Scientist: The target is an elongation factor Tu-like protein from Propionibacteriales, possibly a single domain of it: MTSMGKFIFEIRDAFDPLDGYEGDVTLAGVRVDYDGDSLAVGDTLLVPVSGGRTVRSTVAQFPLTSFTDRDLRAISVVGVTAADVLIGSRAERATD

The starting binder is a nanobody, numbered sequentially along its chain: EVQLVESGGGLVQAGGSLRLSCVASGINVLRVVMAWYRQPPGNERDWVATIIGRVTFYADSVKGRFTVSRDNAKNTLYLQMNSLEPEDTATYYCWDNYRDIWGQGTLVTVSS

This is the structural model for those sequences.
Amino acid sequence: MTSMGKFIFEIRDAFDPLDGYEGDVTLAGVRVDYDGDSLAVGDTLLVPVSGGRTVRSTVAQFPLTSFTDRDLRAISVVGVTAADVLIGSRAERATD
Amino acid sequence: EVQLVESGGGLVQAGGSLRLSCVASGINVLRVVMAWYRQPPGNERDWVATIIGRVTFYADSVKGRFTVSRDNAKNTLYLQMNSLEPEDTATYYCWDNYRDIWGQGTLVTVSS
Repeated sequence: MTSMGKFIFEIRDAFDPLDGYEGDVTLAGVRVDYDGDSLAVGDTLLVPVSGGRTVRSTVAQFPLTSFTDRDLRAISVVGVTAADVLIGSRAERATD
Repeated sequence: EVQLVESGGGLVQAGGSLRLSCVASGINVLRVVMAWYRQPPGNERDWVATIIGRVTFYADSVKGRFTVSRDNAKNTLYLQMNSLEPEDTATYYCWDNYRDIWGQGTLVTVSS
């Protein structure tokens, strides 16, 4: 099975969903490595959490709607809470 | 109803500094994606900076010179502009991403 394009995201902040947006947590940060098209709603994002574990989350929404020239992303996901997310860690799109 | 009101613009010499304010009502500035844009005379609006949670991001043309910050008690977003250049002359707007709401703008004029 051919893997999907690479998407690696450095988490700079995590907080309860912004007003009017879906998901369990908003992840704010920057793309640090990617191949082709970006992460999409419904994709699985692997999020590092406390205790050395990684949680499979589902992308629910992209709160940031436009920007001109940066890797800045806001990603609302389901399946992990803000308290568990390791700030400074790297989340990756699941290839399976 | 959400309202955004910018202030702090004015005439400043090249190399000078200004701090712009965007006072918000109807939203909590910590709970929304906000941005600063600017519109130079006769040109389109250009993105300046975005703040999401504690993460800030800047256009290359202002990086290192401009800083976005917030004051929770005053529900206010700031843009600190240092080392101003004539090319920074523009009307500056704050923007609520989700609601697509703009302030009325504040004019910054940088003289040589």

Colleague: All structures and effects here come from computation, not experiment.

Scientist: Would R31K, in CDR1, strengthen the binder's grip?

Colleague: No, predicted binding stays roughly where it was. Arginine hydrogen-bonds to the backbone of target D16 and P17 and forms a salt bridge with D19. Lysine loses these but keeps the packing and backbone-to-backbone bond with D19, which may be enough. R31 stays.

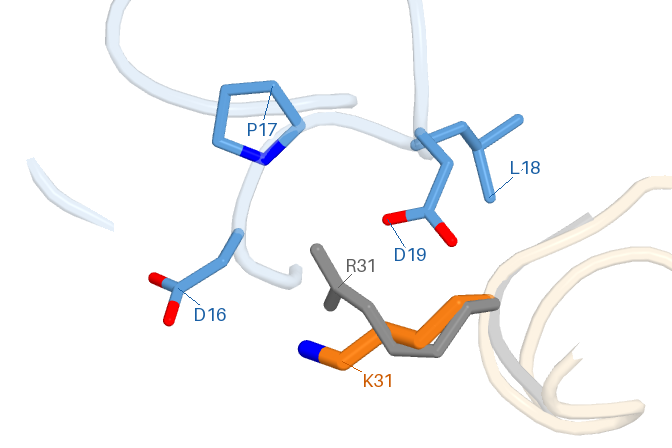
R31K beside target D16, P17, L18 and D19, with the old side chain gray, the new one orange and the target's residues blue. These views use one predicted model apiece and draw its polar contacts as dashes; some don't hold up in repeat predictions, and the text doesn't count them.

Scientist: Is W95L, in CDR3, beneficial, detrimental or neutral?

Colleague: Neutral, as predicted. Tryptophan only grazes target T65 and leucine finds no lasting contact, so there seems little to lose. We keep W95.

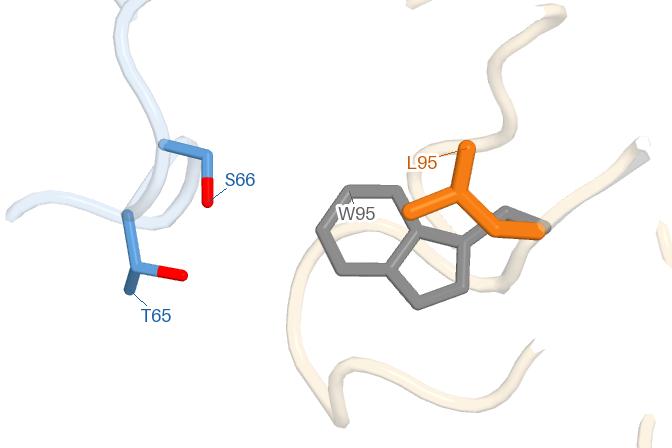
W95L near target T65 and S66.

Scientist: Any binding penalty from G53S, in CDR2?

Colleague: None is predicted, and no bonus either. Glycine hardly reaches target D13 and F15, whereas serine hydrogen-bonds to D13 and packs against F15. However, binder I52, R54 and V55 each lose some packing, which may cancel the gain. Glycine remains.

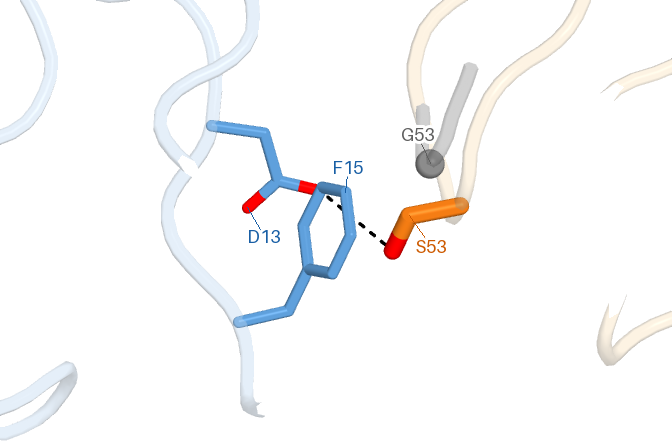
G53S with target D13 and F15.

Scientist: Where does I52V, next door, land relative to the best design so far?

Colleague: Above it in the predictions, so it is carried forward. Isoleucine packs against target F15, A28, L64 and A74, and valine retains only A28. The shorter side chain might let the loop settle more comfortably against this hydrophobic patch, but the contacts don't explain the gain.

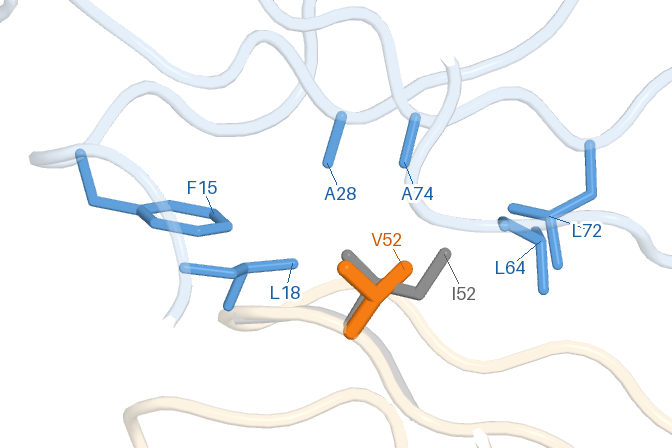
I52V among target F15, A28, L64 and A74.

Scientist: Would R54Y, also in CDR2, tighten the hold?

Colleague: No, it is predicted to weaken it greatly, and we drop it. Arginine packs against target D13 and makes a backbone hydrogen bond to it. With tyrosine, no reliable bound arrangement emerges. A rigid, uncharged ring may suit this acidic spot poorly.

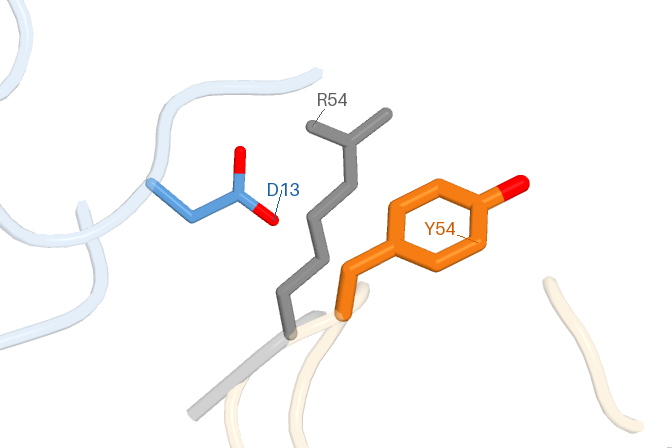
R54Y beside target D13.

Scientist: Choose a label for F57R, further along CDR2.

Colleague: Neutral, by computation. Both side chains pack against target V30, D69 and L72. Arginine adds a salt bridge with D69 but also brings its positive charge close to target R12, so attraction and repulsion may offset each other. We don't adopt it.

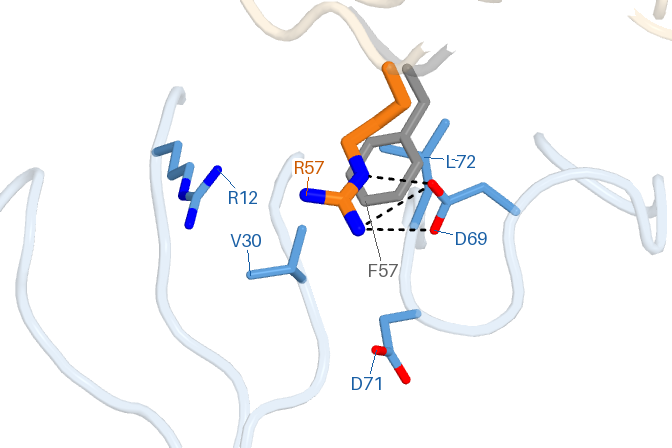
F57R with target R12, V30, D69 and L72.

Scientist: Does G53W carry a penalty?

Colleague: Yes, a large predicted one, so it is rejected. Glycine lies just within reach of target D13 and F15, and the tryptophan variant has no dependable placement on the target. There is probably too little room for such a large ring.

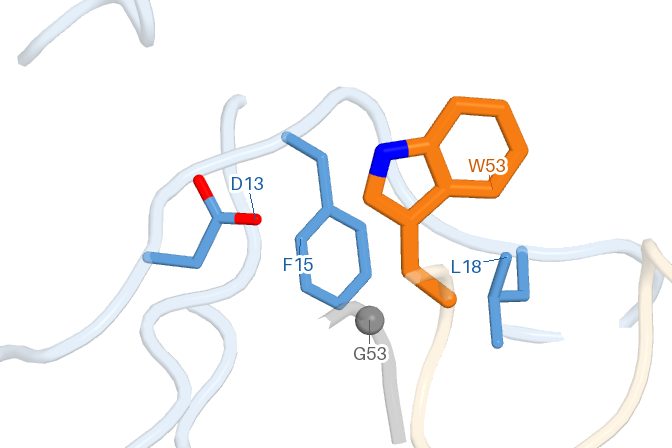
G53W near target D13, F15 and L18.

Scientist: Where do T50A in CDR2 and Y98S in CDR3 land together?

Colleague: Far below the best design so far, in the predictions. Threonine packs against target L72, while alanine contacts F67 instead. Serine still touches target Y21, but lacks tyrosine's broad aromatic surface. Binder F57 also loses its packing with target D69. Shrinking both side chains may loosen the fit, though we can't blame either alone. Neither is kept.

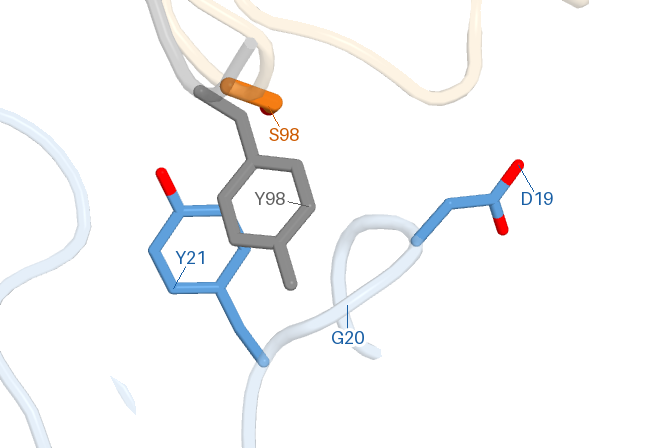
Y98S with target D19, G20 and Y21.

Scientist: Would G53N improve the grip?

Colleague: No, the modelled grip weakens, so glycine stays. Asparagine gains a hydrogen bond to target D13 and packs against F15, while binder R54, V55 and F57 lose packing with target D13, A28 and D69, respectively. Alongside serine and tryptophan, this suggests that the site tolerates only small residues.

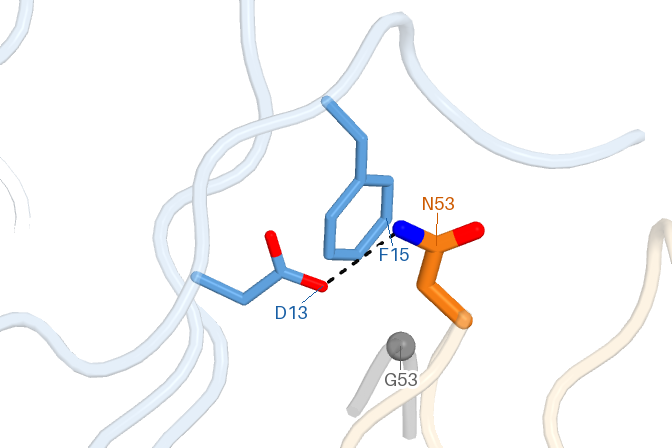
G53N with target D13 and F15.

Scientist: How would you label T50R?

Colleague: Strongly detrimental, as predicted, and it is discarded. Threonine rests against target L72, whereas arginine leaves the complex without a trustworthy model. A long, charged side chain is probably hard to fit beside that leucine.

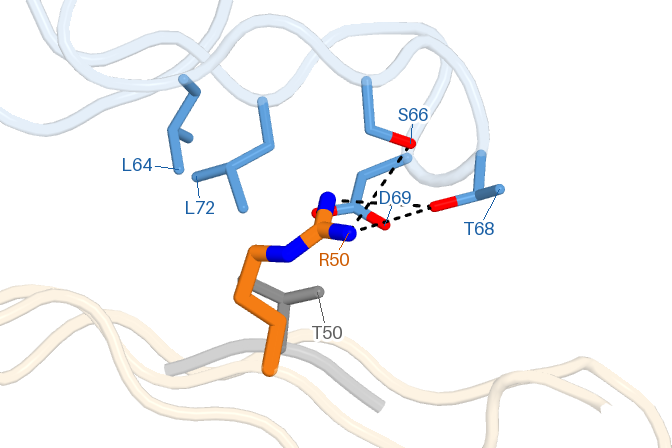
T50R among target L64, S66, T68, D69 and L72.

Scientist: Is there a cost to F57S?

Colleague: None; it's a predicted bonus, and joins I52V in the best design so far. Serine gives up phenylalanine's contact with target V30, still packs against D69 and L72, and adds a hydrogen bond to D69. A small hydroxyl group plausibly suits that aspartate better than a nonpolar ring does.

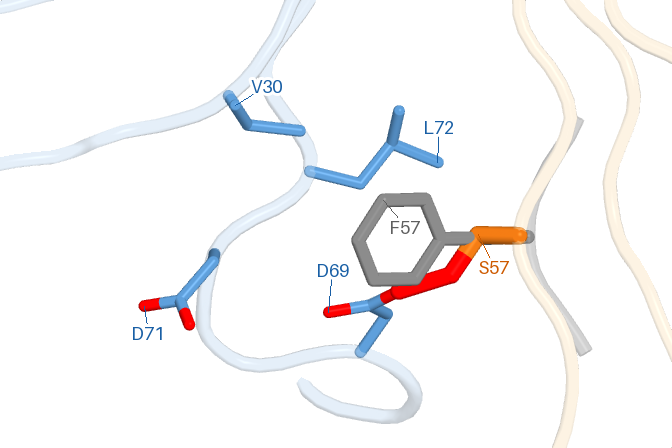
F57S with target V30, D69 and L72.

Scientist: Where does R31K land on this updated design?

Colleague: On par, by prediction. Lysine loses the salt bridge with target D19, but keeps the packing and backbone pairing there, as well as the hydrogen bond to the backbone of P17. Again the salt bridge looks dispensable. R31 stays.

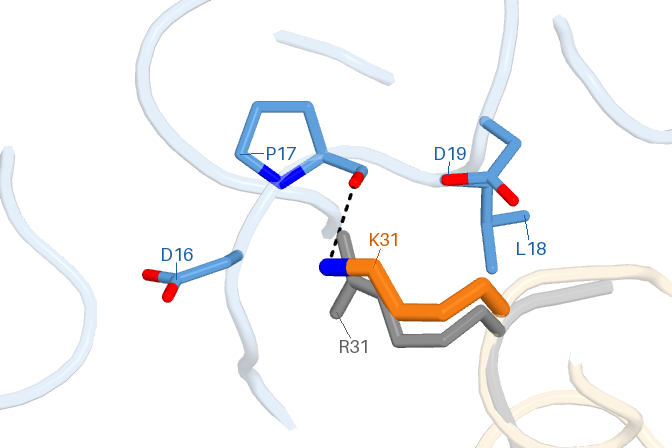
R31K beside target D16, P17, L18 and D19.

Scientist: Would R54K strengthen binding?

Colleague: No, computed binding is about the same, so R54 remains. Arginine's salt bridge with target D13 disappears, but lysine preserves the packing and backbone hydrogen bond. Given the tyrosine result, a flexible, positive side chain may matter more than that particular bridge.

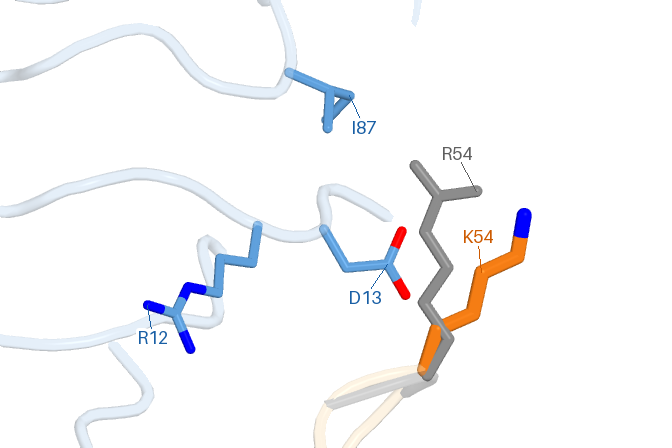
R54K with target R12, D13 and I87.

Scientist: What label fits V32L, in CDR1, combined with S57E?

Colleague: Detrimental, by a wide predicted margin. Valine and leucine both just brush target L18. Glutamate trades serine's contacts with target D69 for a salt bridge with R70, while still packing against L72. Meanwhile, binder R31 loses its packing and backbone pairing with target D19, and framework W47 shifts from target T68 to F67 and R70. Leucine might disturb CDR1, or glutamate might be repelled by D69; this step can't separate them. Both are dropped.

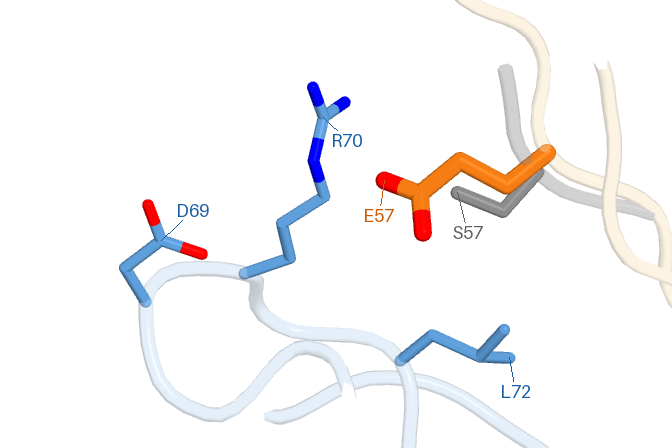
S57E with target D69, R70 and L72.

Scientist: Any penalty from R31Y?

Colleague: Yes, a penalty is predicted, and we keep arginine. Tyrosine packs against target F15 and L18, but the hydrogen bond to P17 and all contact with D19 vanish. Lysine held on to D19 both times without a penalty, so anchoring that loop appears more valuable than extra hydrophobic packing.

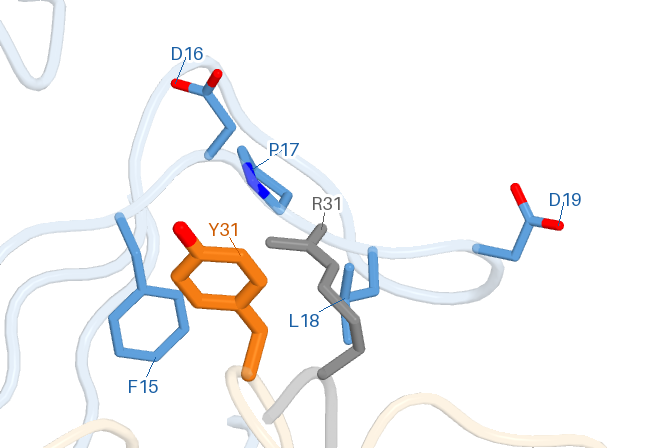
R31Y with target F15, P17, L18 and D19.

Scientist: Where do V33A in CDR1 and N97D in CDR3 land as a pair?

Colleague: Above the best design so far, as predicted, and both are kept. Valine only skims target L18 and L64, and alanine skims those and P63. Asparagine hydrogen-bonds to the backbone of target P63. Aspartate instead bonds to the backbone of T65 and S66 and to the T65 side chain, and packs against L64 and T65. Binder W95 also gains packing with target S66, while V52 loses its contact with target A28. A carboxylate is well suited to accepting bonds from backbone amides and hydroxyls, and alanine may make room, but neither mutation can be credited alone.

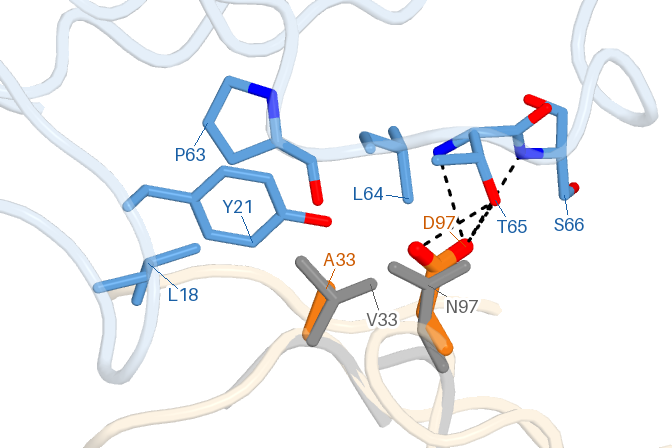
N97D and V33A with target L18, P63, L64, T65 and S66.

Scientist: Which design comes out best overall?

Colleague: The one carrying V33A, I52V, F57S and N97D. It is predicted to bind far better than the starting nanobody, with a confidently modelled interface: EVQLVESGGGLVQAGGSLRLSCVASGINVLRVAMAWYRQPPGNERDWVATIVGRVTSYADSVKGRFTVSRDNAKNTLYLQMNSLEPEDTATYYCWDDYRDIWGQGTLVTVSS

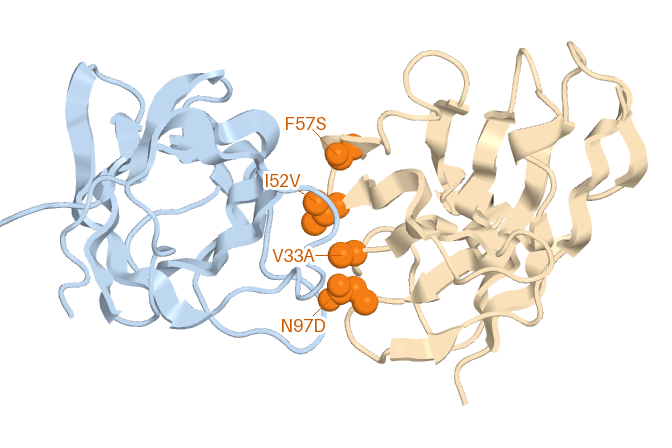
The whole final complex, with the target pale blue, the binder pale orange and side chains that differ from the start as orange spheres.

Scientist: So what does this target want from a binder?

Colleague: The predictions favor long, flexible, positive side chains at binder positions 31 and 54, facing target D19 and D13 with their backbone hydrogen bonds intact. Arginine or lysine serves at either. They favor serine at 57 to hydrogen-bond with target D69, and aspartate at 97 against target T65 and S66, the latter tried only with alanine at 33. Compact residues suit CDR2: threonine at 50 against target L72, valine at 52, and glycine or serine at 53.

In the final model, binder W47 holds target T68 and D69, binder V55 lies against target R12 and A28, and binder W95 and Y98 pack against target S66 and G20–Y21, respectively, though these contacts aren't shown to be essential.

The predictions disfavor tyrosine at 31 or 54, asparagine or tryptophan at 53, arginine at 50, and the pairs T50A with Y98S and V32L with S57E. Added contacts seem to help little when they displace those that neighboring residues already make.